Notebook: a three-stranded problem of grease, proline and charge on CheW

The target is CheW from Saprospira, an adaptor protein that links chemoreceptors to the kinase CheA in bacterial chemotaxis. The binder is a 75-residue miniprotein: two helices followed by a pair of short strands. Every structure below is predicted, and every verdict on binding is computed from such structures, not measured.

Target sequence: MPKEENQQAYISLDELQQAAQEERKKMTDTTKGPQIQLVSFELGETTYALPISAAKEVLPCPPMAKIPKAQAHIQGVVNVRGEILAAINIFNLLDQKIGAEQKADFFLVLQQKDKKQGLLIPKLPETLKVNLQDLQKADGLFQNNPYIKALFQSPKGIAVLLDIDKI
Starting binder: MELSEEEEERFEEMFEKLLEQMSDFLEGFSDLSEEDIKEFQKEFRRYNEDYLRRYFFGEPERYTFDENGNLVRRR

In silico complex, binder last:
């Protein structure tokens, strides 16, 4: 990806997949195309993922303090080595019908330019590589969700690639 | 856990720095009154003081990703 990144300069999923399909047409082998490395975790029965470059670190979830009048997806704040970070509830962020606070044993610190936040996750995440051509447009419940970049097939079923730039 | 007098002073200095960072962080939430902020700071101290004392003087496990994408434990 180029160093100069903003929403309007970033290539769309369609453009990315068209480039991946052209690469695939040139190949005689079954699997060799451009890949993206992802960090994945399960929330409920759904697998979620984000680019590995957007994951700074994971630690056992520190104590969380609630912020008065915070947006629903901000479950609280935590302290990570002297920095205050917002703790994001993915269920509430994606407008899923889960009304309770998320219990999480781990906190995944995001690598973002101007935001100090991380994701509440139940277990240590895994990594996986996905061919860019295998990323699919969001459909069904995830259609037109600004926080979802794509869907893809993982070993554990259909997974959701989050759009970290929108979180 | 009991801290020495020196450790208590270092903890209080760290806690004051956290309150400054907390003020900066909370400025991003435009709906908070000064009263809301004071109540949040009091609640934050009540829930986090014992953890922060252990965290400040002990280092919890953390994990990062190496160049190959492997999750590696750090100290």
């Amino acid at each position: 990806m180029p160093k100069e990144e903003n929403q309007q300069a970033y290539i769309s999923l369609d453009e990315l997949q068209q480039a991946a399909q052209e690469e695939r047409k040139k190949m005689t082998d079954t699997t060799k195309g451009p890949q993206i490395q992802l960090v994945s975790f399960e929330l409920g029965e759904t697998t979620y993922a984000l680019p590995i470059s957007a994951a700074k670190e994971v630690l056992p979830c520190p104590p969380m303090a609630k912020i008065p009048k915070a947006q629903a997806h901000i479950q609280g704040v935590v302290n990570v080595r002297g920095e205050i970070l917002a703790a994001i509830n993915i269920f509430n962020l994606l407008d899923q019908k889960i009304g309770a606070e998320q219990k999480a044993d781990f906190f995944l610190v995001l690598q973002q330019k101007d935001k100090k936040q991380g994701l509440l996750i139940p277990k240590l995440p895994e990594t996986l590589k996905v061919n860019l051509q295998d990323l699919q447009k969001a459909d069904g419940l995830f259609q037109n969700n600004p926080y979802i970049k794509a869907l893809f097939q993982s070993p554990k079923g259909i997974a959701v690639l989050l759009d970290i730039d929108k979180i | 856990m009991e801290l020495s007098e020196e450790e208590e002073e270092r903890f209080e200095e760290m806690f004051e720095k956290l309150l400054e960072q907390m003020s900066d962080f909370l400025e991003g939430f435009s709906d908070l009154s000064e009263e809301d902020i004071k109540e949040f700071q009091k609640e934050f101290r009540r829930y986090n003081e014992d953890y922060l004392r252990r965290y400040f003087f002990g280092e919890p496990e953390r994990y990062t990703f190496d160049e190959n994408g492997n999750l590696v434990r750090r100290r």

The site poses a mixed chemical problem. Target residues Val39, Ile52, Val77, Ile84 and Ala86 offer greasy surface that pays only if water is driven off it. Beside them runs a loop rich in proline and lysine, from Pro62 to Ala70, and charged Glu57 and Arg81 sit nearby. Exposed backbone groups also need hydrogen-bonding partners. In the starting model, the binder's first helix lies over Val77, Gly82 and Ile84, its second helix faces the proline-lysine loop, and its strands run beside target Val58 and Thr127. Each mutant is compared with the reference, the best design so far.

Trial 1. The substitutions are tyrosine 51 to tryptophan, glutamate 61 to tryptophan, tyrosine 63 to arginine and glycine 69 to asparagine. The mutant comes out behind in the prediction. In the reference, Tyr51 on helix 2 rests on target Pro62 and Pro63, Glu61 only grazes Leu59 and Pro60, Tyr63 pairs backbone to backbone with Val58 while covering Val58 and Leu124, and the backbone of Gly69 bonds to Thr127. The mutant's placement is too uncertain to read new contacts. Arginine's charge probably suits the greasy patch under Tyr63 poorly, but the four changes cannot be separated. The starting design remains the reference.

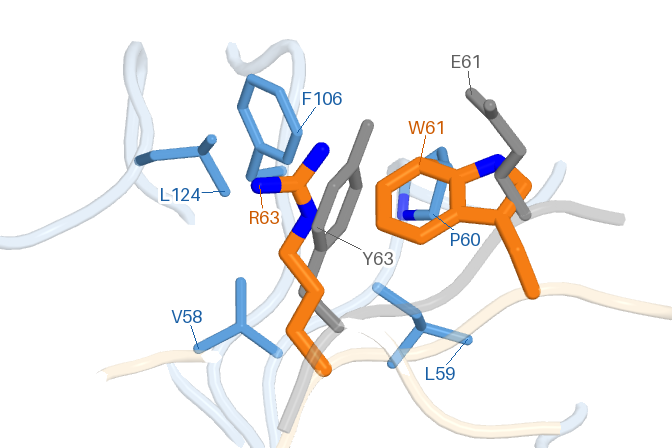
Tyrosine 63 to arginine and glutamate 61 to tryptophan, near target Val58, Leu59, Pro60, Phe106 and Leu124, with the old side chains gray, the new ones orange and the target blue. The close-ups each come from a single predicted structure, whose polar contacts are dashed; only those that persist from model to model count as bonds in the text.

Trial 2. Phenylalanine 29 becomes leucine and glycine 69 becomes aspartate. By the model, this mutant is about as likely to bind as the reference. Phe29, in the loop between the helices, covers target Ile67, Ala70 and Ile74; Leu29 keeps the two isoleucines but loses Ala70. Asp69 adds a hydrogen bond to Gln37 and contact with Gln37 and Ile52, while its backbone still bonds to Thr127. Nearby, Asn68 loses its backbone bond to Gln37. Gains and losses seem to offset one another, and the reference is unchanged.

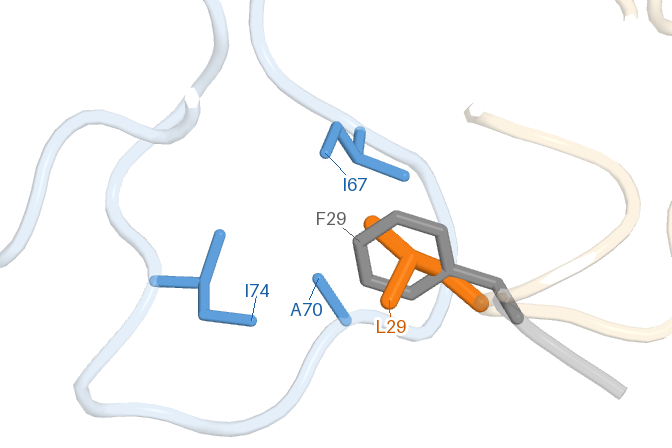
Phenylalanine 29 to leucine, facing target Ile67, Ala70 and Ile74.

Trial 3. A single substitution, glutamate 43 to aspartate, is made on helix 2. The prediction puts the mutant level with the reference. Neither side chain holds a steady contact with the target, though neighboring Phe44 loses its contact with Ile84. The charge is the same and the side chain only slightly shorter, which probably accounts for the small effect. The reference stays.

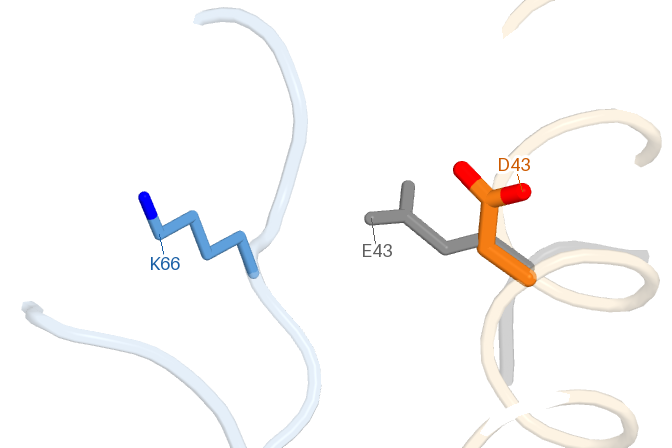
Glutamate 43 to aspartate, near target Lys66.

Trial 4. Tyrosine 51 becomes tryptophan and phenylalanine 65 becomes leucine. The mutant is less likely to bind, by the model. Tyr51 sits on Pro62 and Pro63; Phe65, on the first strand, fills a hollow lined by target Val39, Ile52, Ala55, Val58 and Thr127. The mutant is not placed reliably, so its contacts stay unknown. Leucine is greasy but smaller and not aromatic, so it may fill that hollow less well; tryptophan 51 could equally share the blame. The starting design is kept.

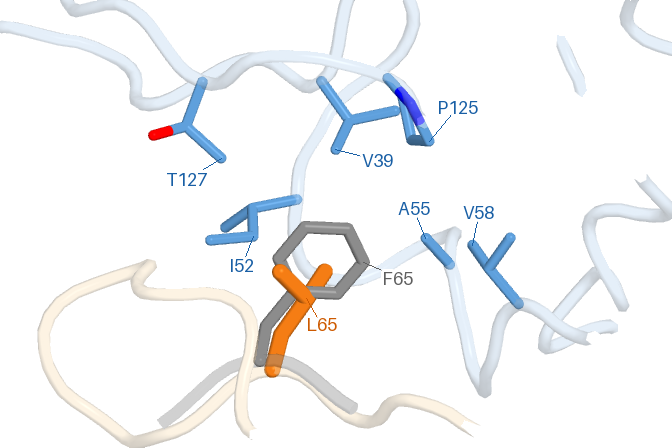
Phenylalanine 65 to leucine, with target Val39, Ile52, Ala55, Val58, Pro125 and Thr127.

Trial 5. Four substitutions come together: leucine 18 to valine, methionine 22 to glutamate, phenylalanine 44 to methionine and tyrosine 63 to phenylalanine. The mutant ranks level with the reference. Before the change, Leu18 covers Asn79 and Gly82, Met22 brushes Ile84, Phe44 covers Ala65 and Ile84, and Tyr63 covers Val58 and Leu124. The new pose is unsure, so the contacts do not explain the result, and a helpful change could be hiding a harmful one. Nothing is carried forward.

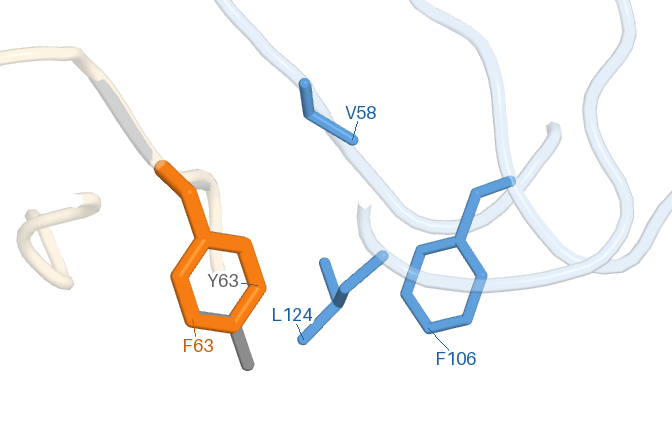
Tyrosine 63 to phenylalanine, beside target Val58, Phe106 and Leu124.

Trial 6. Tyrosine 47 on helix 2 is replaced by lysine. This mutant comes out ahead in the prediction and becomes the new reference, so Lys47 is carried forward. Tyr47 only skims target Pro63; Lys47 skims Pro63 and Met64. Elsewhere, the side chain of Gln21 gains a hydrogen bond to the backbone of Ile84 and Leu32 reaches Lys69, while Leu52 leaves Asn79 and Tyr55 loses its contacts at Arg81. Little changes at position 47 itself, so the contacts do not clearly explain the gain.

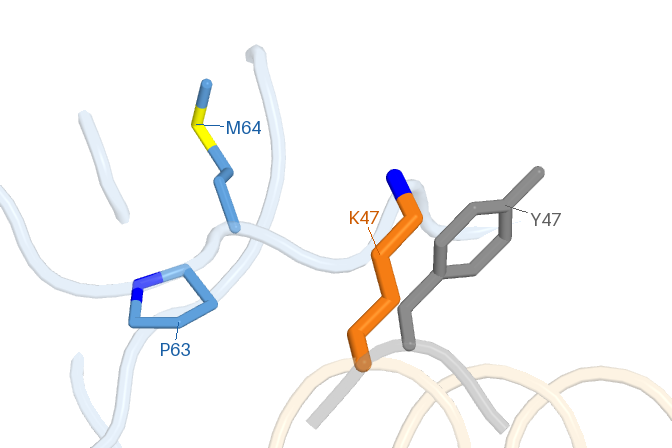
Tyrosine 47 to lysine, near target Pro63 and Met64.

Trial 7. Phenylalanine 25 becomes histidine and arginine 62 becomes serine. By the model, the mutant is less likely to bind. Phe25 on helix 1 is buried against target Ile67, Val77, Ile84 and Ala86, and Arg62 forms a salt bridge with Glu57. In the mutant the whole binder shifts: His25 meets Lys115 instead, and Ser62 keeps only a hydrogen bond to Glu57 plus contact with Leu59. Trading a greasy ring for a more polar one likely weakens the hold on the greasy patch, though the lost salt bridge may matter too. The Lys47 design stays the reference.

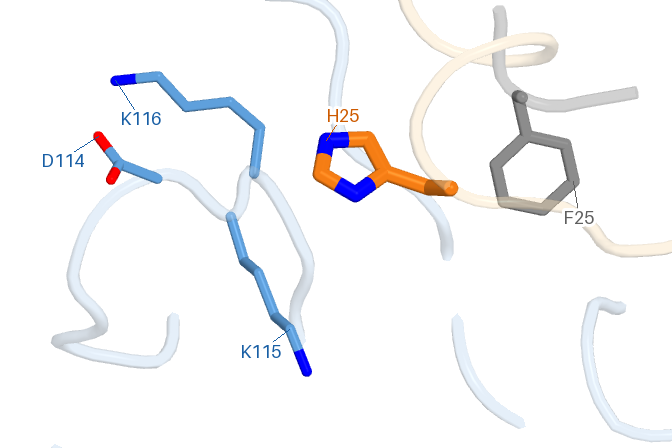
Phenylalanine 25 to histidine, with the old binder laid onto the new pose and target Asp114, Lys115 and Lys116 drawn.

Trial 8. Phenylalanine 40 becomes valine and glycine 69 becomes tyrosine. The mutant comes out far ahead in the prediction, and both substitutions enter the reference. Phe40 spreads over target Ala65, Lys66, Ile67, Pro68 and Val77, whereas Val40 keeps only Pro68. Tyr69 adds contact with Gln37 and Ile52, where glycine had no side chain to offer, and its backbone still bonds to Thr127. That new surface is a likely source of the gain, but the pair was not split.

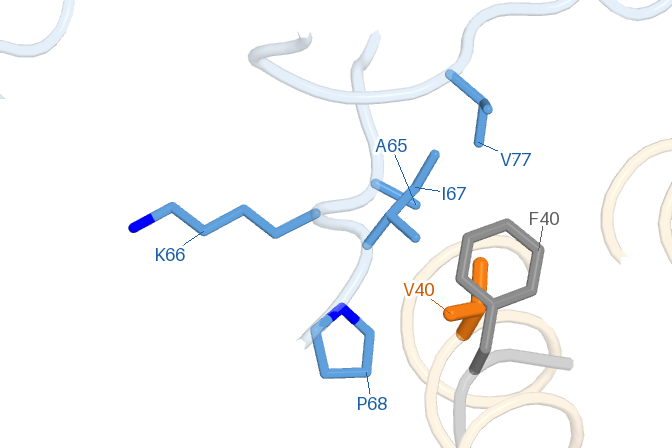
Phenylalanine 40 to valine, with target Ala65, Lys66, Ile67, Pro68 and Val77.

Trial 9. Asparagine 48 becomes leucine and arginine 62 becomes glutamine. The mutant falls far behind in the prediction. Asn48 lies against target Pro63; in this reference, Arg62 sits near the like charge of Arg81 and no longer shows its salt bridge with Glu57. The mutant's pose cannot be trusted, so the contacts do not say which change does the harm. Removing a like charge evidently does not rescue the pair. The reference is unchanged.

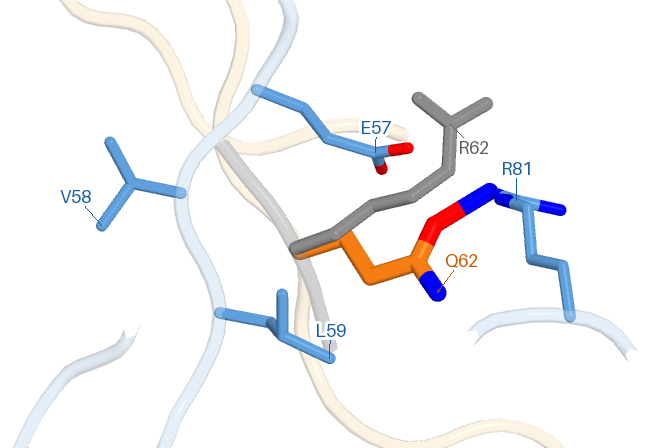
Arginine 62 to glutamine, near target Glu57, Val58, Leu59 and Arg81.

Trial 10. Tyrosine 63 becomes phenylalanine and phenylalanine 65 becomes asparagine. By the model, the mutant is far less likely to bind. Tyr63 covers Val58 and Leu124, and Phe65 fills the hollow of Val39, Ile52, Ala55 and Thr127. No dependable placement emerges for the mutant. A polar asparagine is probably a poor match for that greasy hollow, though the change at 63 came with it. The reference holds.

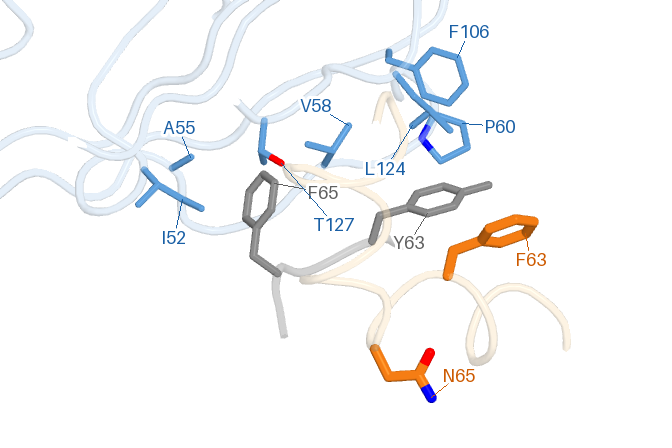
Tyrosine 63 to phenylalanine and phenylalanine 65 to asparagine, with the mutant laid onto the earlier design's pose and target Ile52, Ala55, Val58, Pro60, Phe106, Leu124 and Thr127 drawn.

Trial 11. Phenylalanine 65 alone becomes serine. The mutant again drops far behind in the prediction. The ring's contacts with Val39, Ile52, Ala55 and Thr127 are the ones at stake, and the mutant is not placed with confidence. Serine is small and polar, so it likely leaves the hollow unfilled. Here the loss belongs to position 65 by itself. The reference stays.

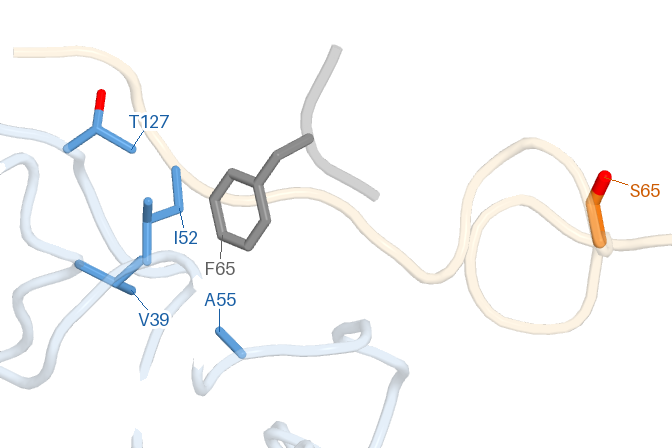
Phenylalanine 65 to serine, with the mutant laid onto the earlier design's pose beside target Val39, Ile52, Ala55 and Thr127.

Trial 12. Methionine 22 becomes isoleucine and phenylalanine 29 becomes leucine. The mutant is more likely to bind, by the model, and both changes are carried forward. Ile22 covers the same target residues as Met22, Val77 and Ile84. Leu29 touches Ile67, Gln71 and Ile74 only lightly, where Phe29 lay firmly on the two isoleucines. Gln21 gains a side-chain hydrogen bond to the backbone of Ile84, but Phe25 leaves Ile84 and Leu32 leaves Pro68. This mixed picture does not settle where the gain comes from.

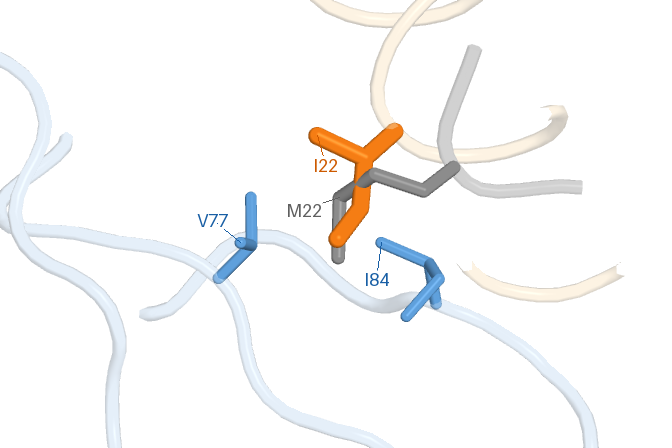
Methionine 22 to isoleucine, against target Val77 and Ile84.

Trial 13. The substitutions are leucine 32 to tyrosine, glutamate 43 to aspartate, glutamate 61 to proline and arginine 73 to leucine. The mutant comes out ahead in the prediction, and all four join the reference. Leu32 touches only Ile67; Tyr32 covers Ile67, Pro68 and Lys69, and its side chain hydrogen-bonds to the backbone of Pro68 and Lys69. Asp43 keeps the bond to the backbone of Lys66 but loses Ala65, Pro61 settles on Pro60, and residue 73 has no steady contact either way. Tyrosine's mix of ring and polar group probably helps at the loop, though the credit cannot be assigned.

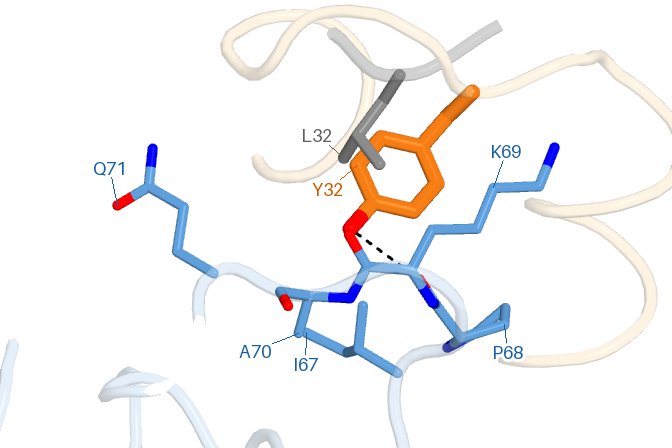
Leucine 32 to tyrosine, with target Ile67, Pro68, Lys69, Ala70 and Gln71.

Trial 14. Serine 4 becomes threonine, phenylalanine 44 becomes histidine, phenylalanine 56 becomes isoleucine and threonine 64 becomes valine. The mutant comes out behind in the prediction. Phe44 rests firmly on target Ala65, Asn79 and Ile84; His44 only grazes them. Positions 4 and 56 have no steady target contact before or after, and residue 64 lightly touches Lys56 and Glu57 in both. The weakened contact at 44 is the likeliest reason, but this mutant alone does not prove it. The reference is kept.

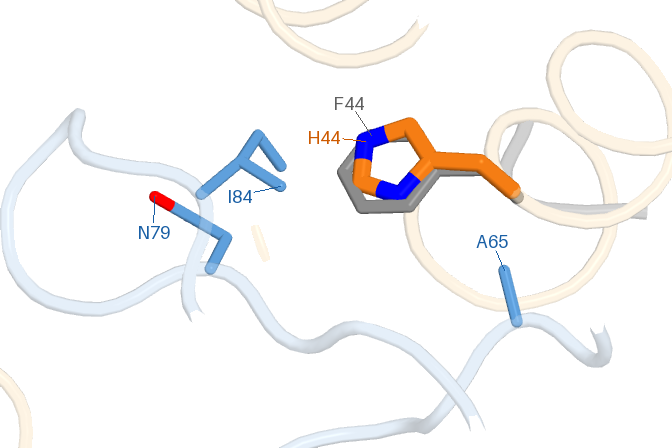
Phenylalanine 44 to histidine in the four-substitution mutant, near target Ala65, Asn79 and Ile84.

Trial 15. Leucine 18 becomes tryptophan and glutamine 21 becomes phenylalanine. By the model, the mutant is far less likely to bind. Leu18 covers Asn79, Gly82 and Ile84, but Trp18 keeps only Gly82. Gln21 hydrogen-bonds through its side chain to the backbone of Gly82 and Ile84; Phe21 still covers Ile84 but cannot make those bonds. Their loss, together with the poorer fit of Trp18, probably costs more than the added grease returns. The reference does not change.

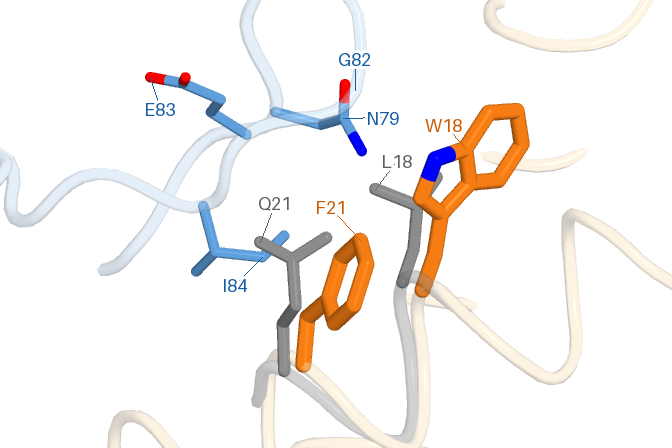
Leucine 18 to tryptophan and glutamine 21 to phenylalanine, with target Asn79, Gly82, Glu83 and Ile84.

Trial 16. Phenylalanine 44 alone becomes histidine. The mutant is less likely to bind, by the model. As in trial 14, firm contact with Ala65, Asn79 and Ile84 thins to a light touch. Histidine is smaller and more polar than phenylalanine, which likely suits this spot less well. The single change is enough to set the design back.

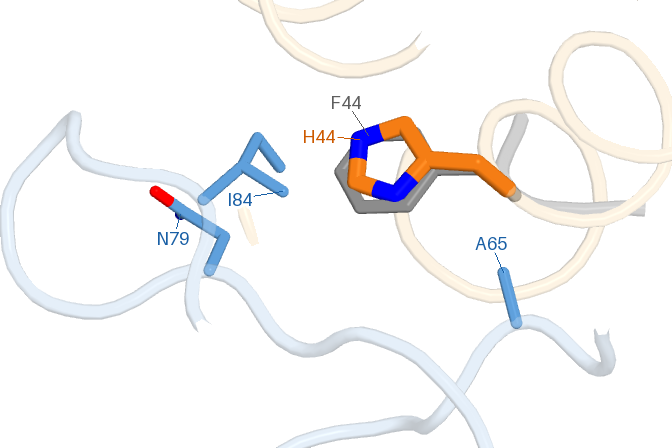
Phenylalanine 44 to histidine as a single substitution, near target Ala65, Asn79 and Ile84.

The best design overall is therefore the mutant from trial 13, carrying Ile22, Leu29, Tyr32, Val40, Asp43, Lys47, Pro61, Tyr69 and Leu73. By the model it is far more likely to bind than the starting design.

Final binder: MELSEEEEERFEEMFEKLLEQISDFLEGLSDYSEEDIKEVQKDFRRKNEDYLRRYFFGEPPRYTFDENYNLVLRR

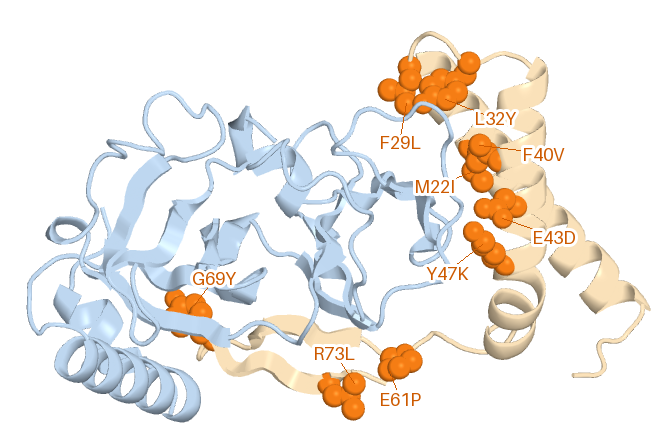
The whole final complex, target pale blue and binder pale orange, with side chains that differ from the start as orange spheres.

What this target wants, as the predictions favor it, is a greasy core with polar groups placed at exposed backbone. The clearest demand is an aromatic ring at binder position 65, in the hollow of target Val39, Ile52 and Thr127: serine alone fails badly there, and leucine and asparagine also fall behind in company. Position 44 favors phenylalanine over histidine against Ala65, Asn79 and Ile84; methionine there is unresolved. Phenylalanine 25 looks worth keeping over Ile67, Val77 and Ala86, although its one test also changed Arg62.

Leucine 18 and glutamine 21 appear to work as a greasy and polar pair beside Gly82 and Ile84, and making both large and aromatic is predicted to hurt. Lysine 47 is favored on its own evidence, for reasons the contacts leave open. Tyrosine at 69 and at 32 arrives in winning combinations with sensible new contacts, at Gln37 and Ile52 and at the Pro68–Lys69 loop, so both are promising rather than proven. Position 43 tolerates either acid. Avoid small or polar side chains in the hollow under 65, and treat changes at 48, 51, 62 and 63 with caution, since none was tested alone.